Designing a minibinder against truncated hemoglobin GlbO

The target is the group 2 truncated hemoglobin GlbO: MAAVTGESGNSPDPSPRSFYKEIGGAETFRRLTEVFYTEVAKDEVLRPLYPEEDLGPAERRLRMFLEQYWGGPRTYSDERGHPRLRMRHTPYRVGPIERDAWLRCMHTAIAAIDDETLDPPHRQALVDYMEMAAQSMMNSPI

The starting binder, our first parent: MLTRVERAVAEARRLYEENPERMRALVRRFERNPGAYTPEERYRMMAYGFVLAIYDGDSEEAALLQ

The two are predicted to dock like this:
Amino acid sequence: MAAVTGESGNSPDPSPRSFYKEIGGAETFRRLTEVFYTEVAKDEVLRPLYPEEDLGPAERRLRMFLEQYWGGPRTYSDERGHPRLRMRHTPYRVGPIERDAWLRCMHTAIAAIDDETLDPPHRQALVDYMEMAAQSMMNSPI
Amino acid sequence: MLTRVERAVAEARRLYEENPERMRALVRRFERNPGAYTPEERYRMMAYGFVLAIYDGDSEEAALLQ
């Protein structure tokens, strides 16, 4: 897991054997985030937390972040290097209801990827990561 | 009863409160050689990484709930 480190030997280059490549690269993450945000748009708990009428920019940000985290292109870091921001993450108040809704949408998205693309060990790794992310954000002090 | 993920995050938060520098050192050591760790140890280190990212204000993981 390299998300918290920046430079020393853990720089994520997309390699032929990265997790990203092993699960189908860009197309898998496109499909994953497409399904996730289709579910978010319908979700009575999550949709109101997004003030935007168009969820496309949120979808793109999540896709780029996940691609980079799992060993794909560094587009997310490259764009974040803009001096323009420090955009604040708005929903810092995530409770169990919001956690469960988020995980429901994400589980549906992961389930949309077939086993030939996302074999069981890789599928479990994504599920564990998403459950950990959602739990860690719940009742965060930020 | 707490689930596996709830216990892992609670443990990580407790360690952060008790000794955040030790926690950072453990994660850095893990990141140098993840293959030396068992699946359960890697799961624990993932929880440590998330808690550190959130509490230290390095909020890339926080974006997932957006």
């Amino acid at each position: 897991m390299a998300a918290v480190t920046g430079e020393s030997g853990n720089s994520p280059d997309p390699s032929p054997r990265s997790f990203y490549k092993e699960i189908g690269g860009a197309e898998t993450f496109r499909r994953l985030t497409e399904v996730f945000y289709t579910e978010v748009a319908k979700d009575e708990v999550l949709r109101p937390l997004y003030p935007e009428e168009d969820l496309g920019p949120a979808e793109r940000r999540l896709r780029m972040f996940l691609e980079q985290y799992w060993g794909g292109p560094r587009t997310y870091s490259d764009e974040r290097g803009h001096p323009r921001l420090r955009m604040r993450h708005t929903p810092y108040r995530v409770g169990p209801i919001e956690r469960d809704a988020w995980l429901r949408c994400m589980h549906t998205a992961i389930a949309a990827i077939d086993d030939e693309t996302l074999d069981p060990p890789h599928r479990q790794a994504l599920v564990d990561y998403m459950e950990m992310a959602a739990q860690s954000m719940m009742n965060s002090p930020i | 009863m707490l689930t596996r993920v709830e216990r892992a995050v609670a443990e990580a938060r407790r360690l952060y409160e008790e000794n955040p520098e030790r926690m950072r050192a453990l994660v850095r050591r893990f990141e140098r050689n993840p293959g030396a760790y068992t699946p359960e140890e890697r799961y624990r280190m993932m929880a440590y990484g998330f808690v550190l990212a959130i509490y230290d204000g390095d909020s890339e993981e926080a974006a997932l709930l957006q």

All structures and binding effects here come from computation, not measurement.

Round 1. Problem: Does M46I+A63V+L65F in the binder help or hurt? Solution: It is predicted to hurt. The binder shifts: its F65 reaches beyond target V94 to W102, A133, A134 and M137, and its V63 finds target R61 and F65. But I46 keeps only target M132, losing D128 and Y129, and binder L64 stops resting against target W102. These losses may outweigh the added hydrophobic contact. The parent stays.

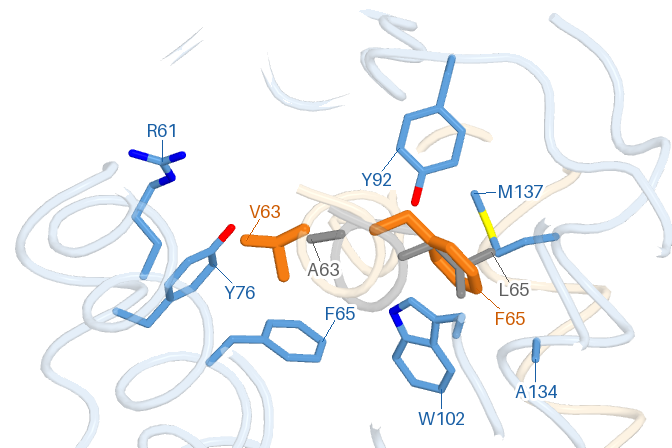
L65F and A63V near target R61, F65, W102 and M137, with old side chains gray, new ones orange and target residues blue. Dashes in these pictures mark polar contacts in a single prediction; the text counts only contacts that most of the models share.

Round 2. Problem: Would M46I+A63V+L64F hurt how this binder sticks to the target? Solution: Yes, it's predicted to hurt badly. In an altered pose, binder F64 adds target L62 and M137 but loses the backbone hydrogen bond to W102. Binder I46 again lets go of target D128, perhaps because branched isoleucine lacks methionine's reach. No replacement can be blamed alone, and none is kept.

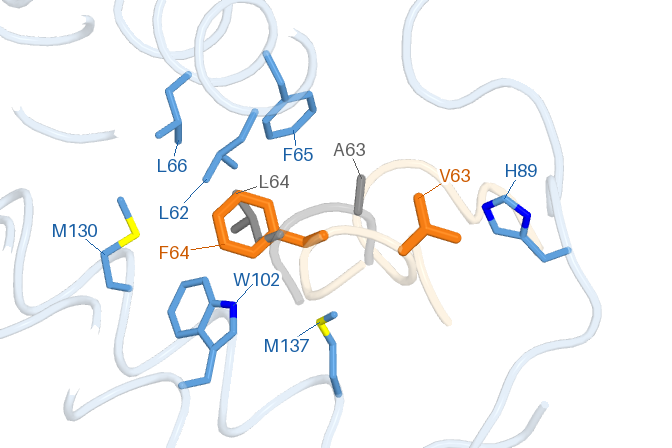
L64F and A63V among target L62, F65, W102 and M137.

Round 3. Problem: Is V5R+Y43L+G49R deleterious to binding? Solution: Yes, severely so in the prediction. The parent's V5 and Y43 both lean on target M132, while its G49 only grazes target M1. The variant cannot be placed reliably, so its contacts are unknown. Adding bulky charges while removing an aromatic ring plausibly disrupts the packing, and we keep the parent.

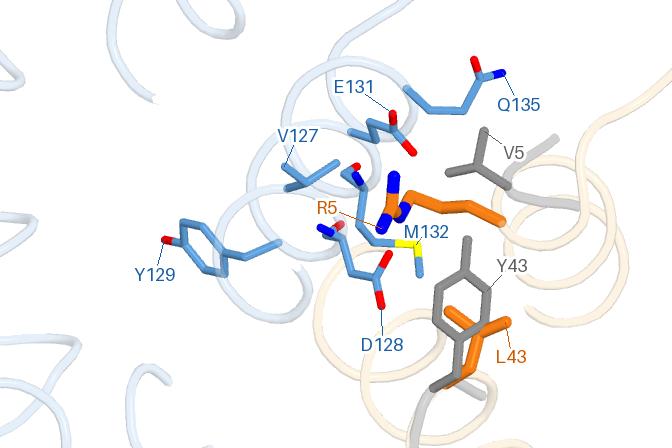
V5R and Y43L laid onto the parent's pose, beside target D128, E131, M132 and Q135.

Round 4. Problem: Does M46E+L64F help or hurt? Solution: It is expected to hurt greatly. The binder moves, and its F64 touches target L62 and W102 without the earlier hydrogen bond. Binder E46 loses target D128 and Y129. A likely difficulty is that glutamate brings negative charge to where neutral methionine lay against an aspartate. Both replacements are dropped.

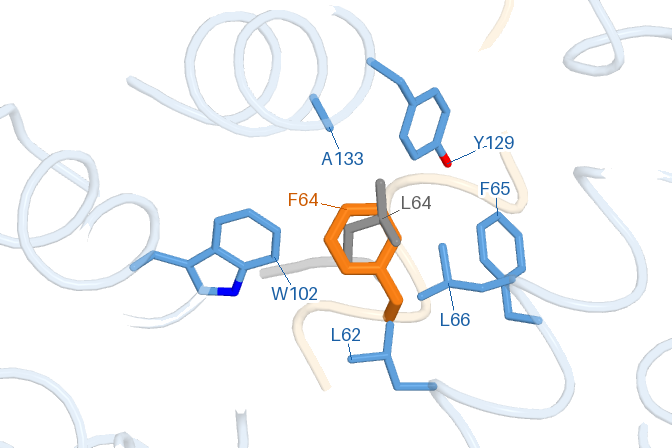
L64F with target L62, F65, L66 and W102.

Round 5. Problem: Would V5L+E60V weaken the binder's hold? Solution: Yes, it's predicted to weaken it sharply. Binder L5 meets target E131, M132 and Q135 just as valine does, and V60 only brushes target F65, where glutamate had no steady partner. The pose changes, but the contacts do not explain so large a decline. The parent stands.

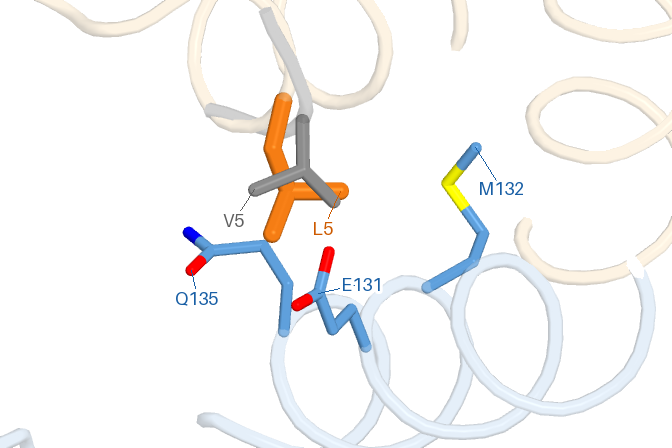
V5L against target E131, M132 and Q135.

Round 6. Problem: Is A53Y+I54M deleterious to binding? Solution: Yes, it is modelled as deleterious. Binder Y53 gains target F65, but M54 retains only M137 of the target and gives up S136. As the binder repositions, its Y55 leaves target P141, and its L64 loses both packing and hydrogen bonding with target W102. The new aromatic contact apparently cannot repay these losses, so neither replacement is kept.

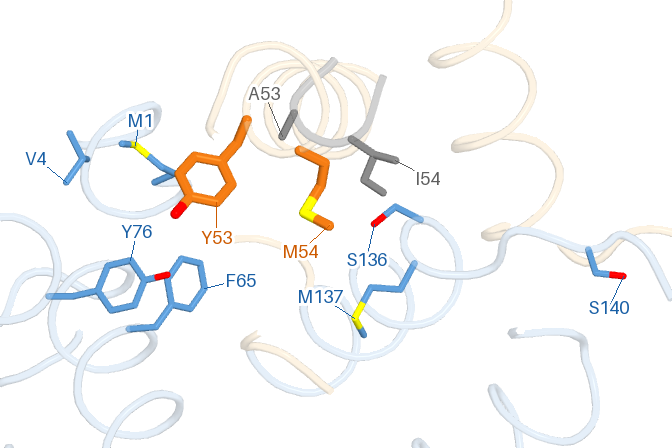
I54M and A53Y near target F65, Y76, S136 and M137.

Round 7. Problem: Does V5Q+E31Q+M46L help or hurt? Solution: It hurts predicted binding heavily. In the parent, V5 and M46 both contact target M132, and E31 skims target M1 and A2. No dependable pose emerges for the variant. Poorer nonpolar cover of M132 is a possible cause, though only a guess, and the parent is unchanged.

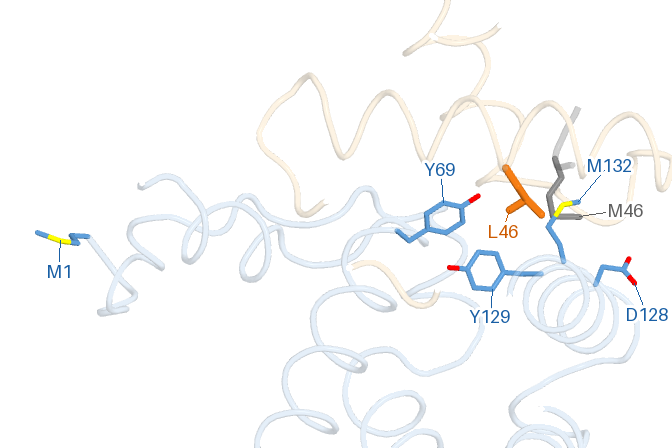
M46L beside target D128, Y129 and M132.

Round 8. Problem: Would V5P+E60S+L64F hurt how this binder sticks? Solution: No, it should help, actually. The pose adjusts, with binder P5 preserving valine's contacts and S60 forming a new hydrogen bond to target R80. Where leucine reached only target W102, F64 nestles among L62, F65, L66, W102, Y129 and A133, a largely hydrophobic pocket suited to an aromatic ring. L64F also appears in rounds 2 and 4, so any benefit seems to depend on context, perhaps on keeping binder M46. All three replacements pass into the new parent.

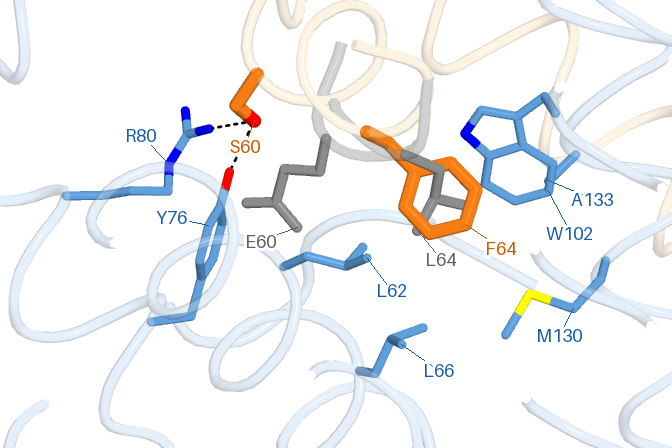
L64F and E60S with target L62, L66, R80, W102 and A133.

Round 9. Problem: Is M46Q+A62V deleterious to binding? Solution: Yes, the computed penalty is large. Binder V62 sits more firmly on target M137 than alanine does, but Q46 loses target M1 and D128. On the binder's first helix, P5 releases target Q135 and A8 releases target M132. Glutamine is close to methionine in length, which suggests that nonpolar character matters along with reach. We retain the parent.

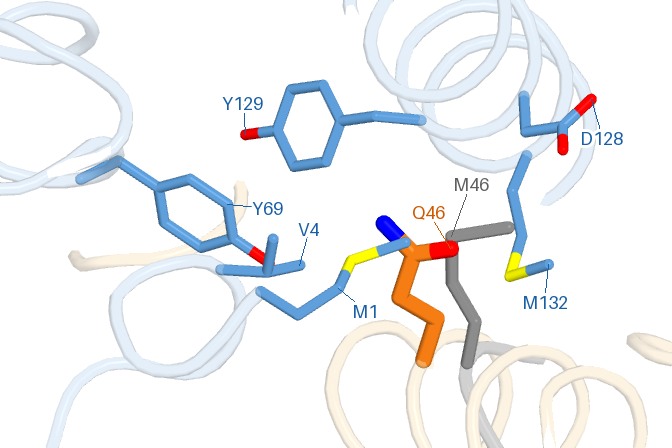
M46Q near target M1, D128, Y129 and M132.

Round 10. Problem: Does M46I+A62L+L65F help or hurt? Solution: It is predicted to hurt. With the binder reseated, its F65 adds target V94 to W102 and M137, and the backbone hydrogen bond to W102 passes from binder position 65 to 64. Binder L62 hardly reaches target M137, while I46 is left with target M132 alone. As in round 1, the loss at position 46 may cancel gains elsewhere. Nothing carries forward.

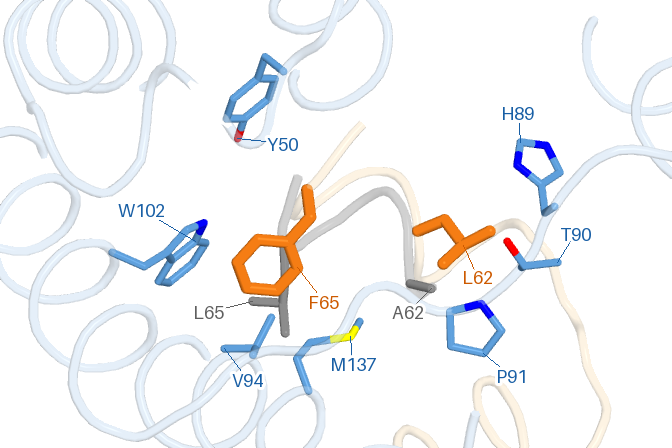
L65F and A62L around target V94, W102 and M137.

Round 11. Problem: Would F50Y+L65I hurt the binder's grip? Solution: Yes, it's expected to hurt a great deal. The parent's F50 lies against target Y129, M132, A133 and S136, and its L65 against target W102 and M137. Tyrosine's hydroxyl may be hard to bury in so snug a site, but the variant's placement is too uncertain to tell, and isoleucine could share the blame. The parent remains.

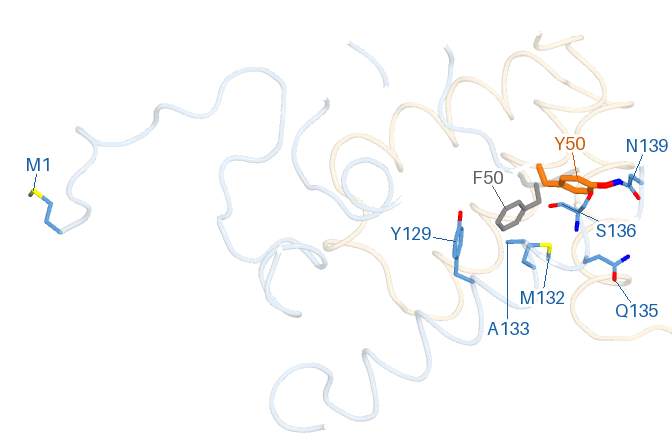
F50Y among target Y129, M132, A133 and S136.

Round 12. Problem: Is P5H+V9Q deleterious to binding? Solution: Yes, strongly deleterious, as modelled. Binder H5 keeps target E131 but loses M132 and Q135, while Q9 trades packing on target Q135 and S136 for a hydrogen bond to S136. The binder shifts, and its E6 loses the salt bridge to target R99. A hydrogen bond seems a poor exchange for a closely seated helix, and the variant is set aside.

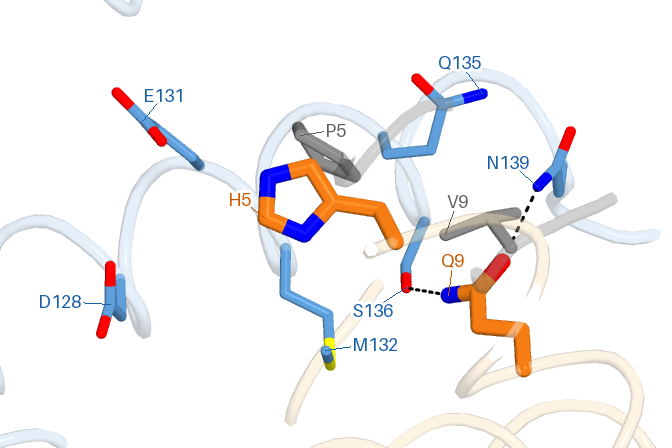
V9Q and P5H along target E131, M132, Q135 and S136.

Round 13. Problem: Does M46E+I54V help or hurt? Solution: It hurts markedly in the prediction. Binder E46 hydrogen-bonds to target Y69 but abandons M1, D128 and Y129, and the smaller V54 no longer reaches target S136. In the changed pose, binder P5, A8 and F64 also shed contacts. Again, a polar bond appears not to make up for lost packing. The parent is kept.

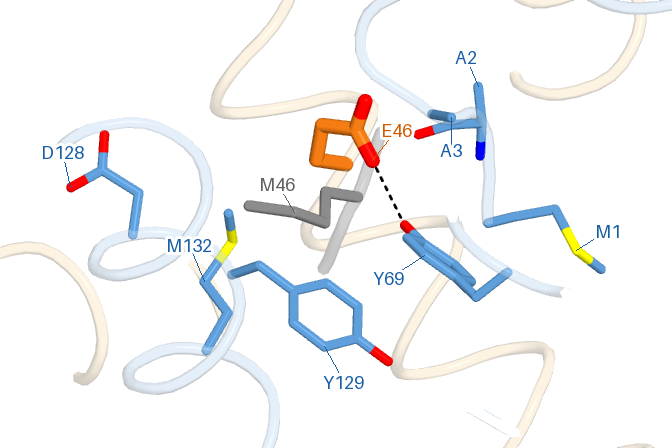
M46E with target Y69, D128, Y129 and M132.

Round 14. Problem: Would M45F+A47K hurt how this binder sticks? Solution: Yes, it's predicted to hurt severely. The parent's M45 scarcely meets target M1, whereas its A47 sits directly against target M132. A long, charged lysine may not fit where alanine does, although there is no trustworthy pose to confirm this or to clear M45F. Neither replacement is adopted.

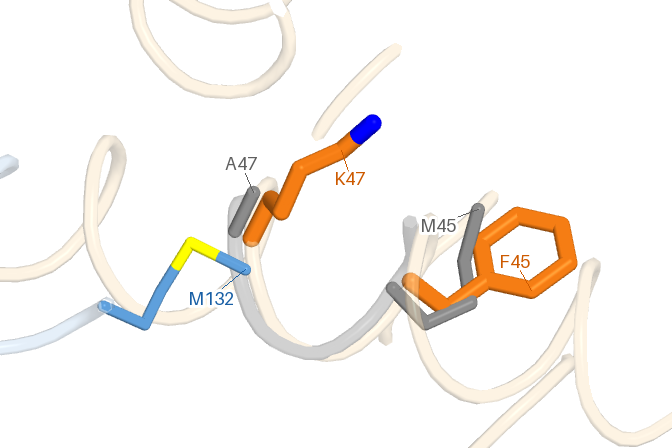
A47K and M45F laid onto the parent's pose, with target M132.

Round 15. Problem: Is D58F+L65I deleterious to binding? Solution: No, it is predicted to be about neutral. Binder F58 gives up aspartate's salt bridge to target R80 for glancing contact with R84, L85 and M87. The binder moves, and position 65 exchanges target W102 and M137 for T90. The contacts do not explain why these losses cost so little. With no clear gain, the parent stays.

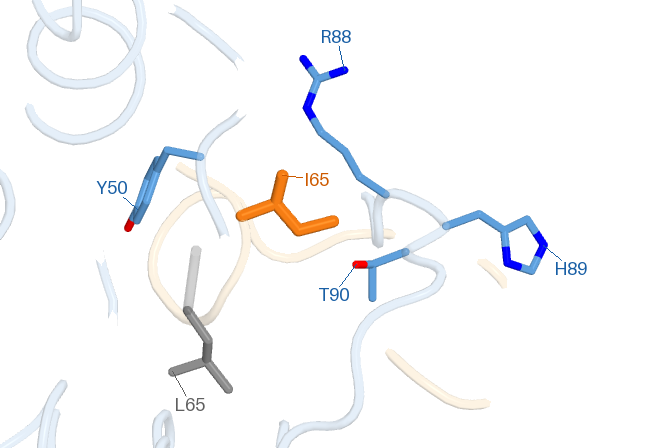
L65I near target Y50, H89 and T90, with the parent laid onto the variant's pose.

Round 16. Problem: Does E61V+L65F help or hurt? Solution: It is predicted to help. Binder position 61 moves from target F65 to M137, a nonpolar partner suited to valine. The binder's own F65 loses leucine's backbone hydrogen bond but covers target V94 as well as W102 and M137. As the pose adjusts, binder S60 gains a backbone hydrogen bond with target Y76, and binder A63 settles against target F65 and Y76. Unlike in rounds 1 and 10, L65F comes with binder M46 intact, which may let the extra packing pay off. The replacements share the credit, and both are kept.

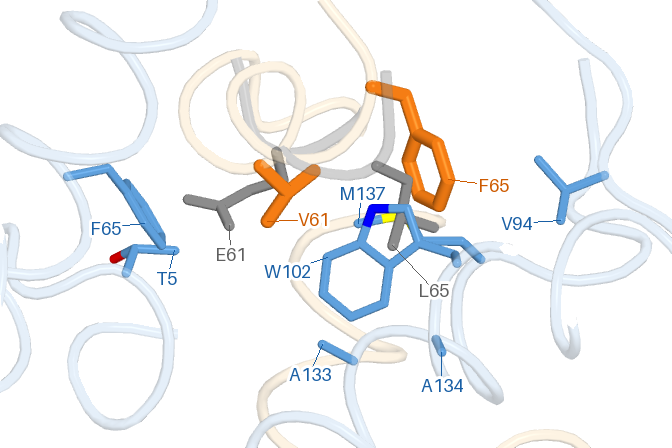
L65F and E61V beside target F65, V94, W102 and M137.

The best design carries V5P+E60S+E61V+L64F+F65 in place of the original leucine, and is predicted to bind far better than the start, with a confidently modelled interface: MLTRPERAVAEARRLYEENPERMRALVRRFERNPGAYTPEERYRMMAYGFVLAIYDGDSSVAAFFQ

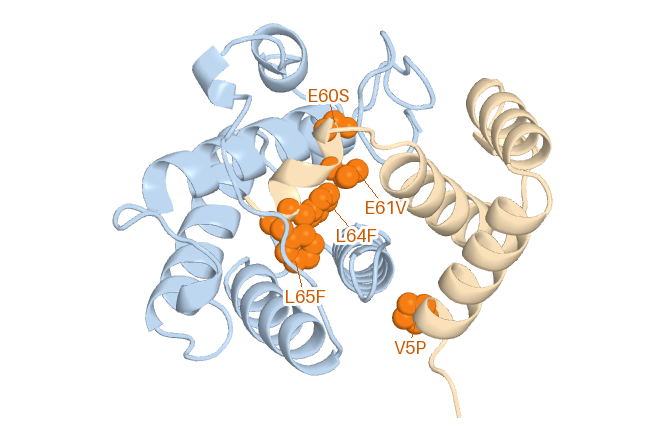
The whole final complex, with the target pale blue, the binder pale orange and side chains that differ from the start as orange spheres.

What, then, does GlbO want from a binder? The predictions favor close, mostly nonpolar cover of the target helix from D128 to M137. On the binder, that means compact residues at 5 and 9, alanine at 8 and 47, aromatic Y43 and F50, isoleucine at 54 and flexible methionine at 46. Polar anchors accompany this packing: binder E6 pairs with target R99, and binder R13 hydrogen-bonds to the backbone of target S136 and M138.

On the binder's last helix, the predictions favor phenylalanines at 64 and 65 around target W102, valine at 61 against target M137, and a small serine at 60 near target Y76. These are supported as combinations, since none is tested alone.

The predictions argue against replacing binder M46, as every variant that does so fares worse. They also disfavor designs with larger or more polar residues at 5, 9, 47 or 50, and those that gain contacts elsewhere while loosening the packing around target M132 and S136.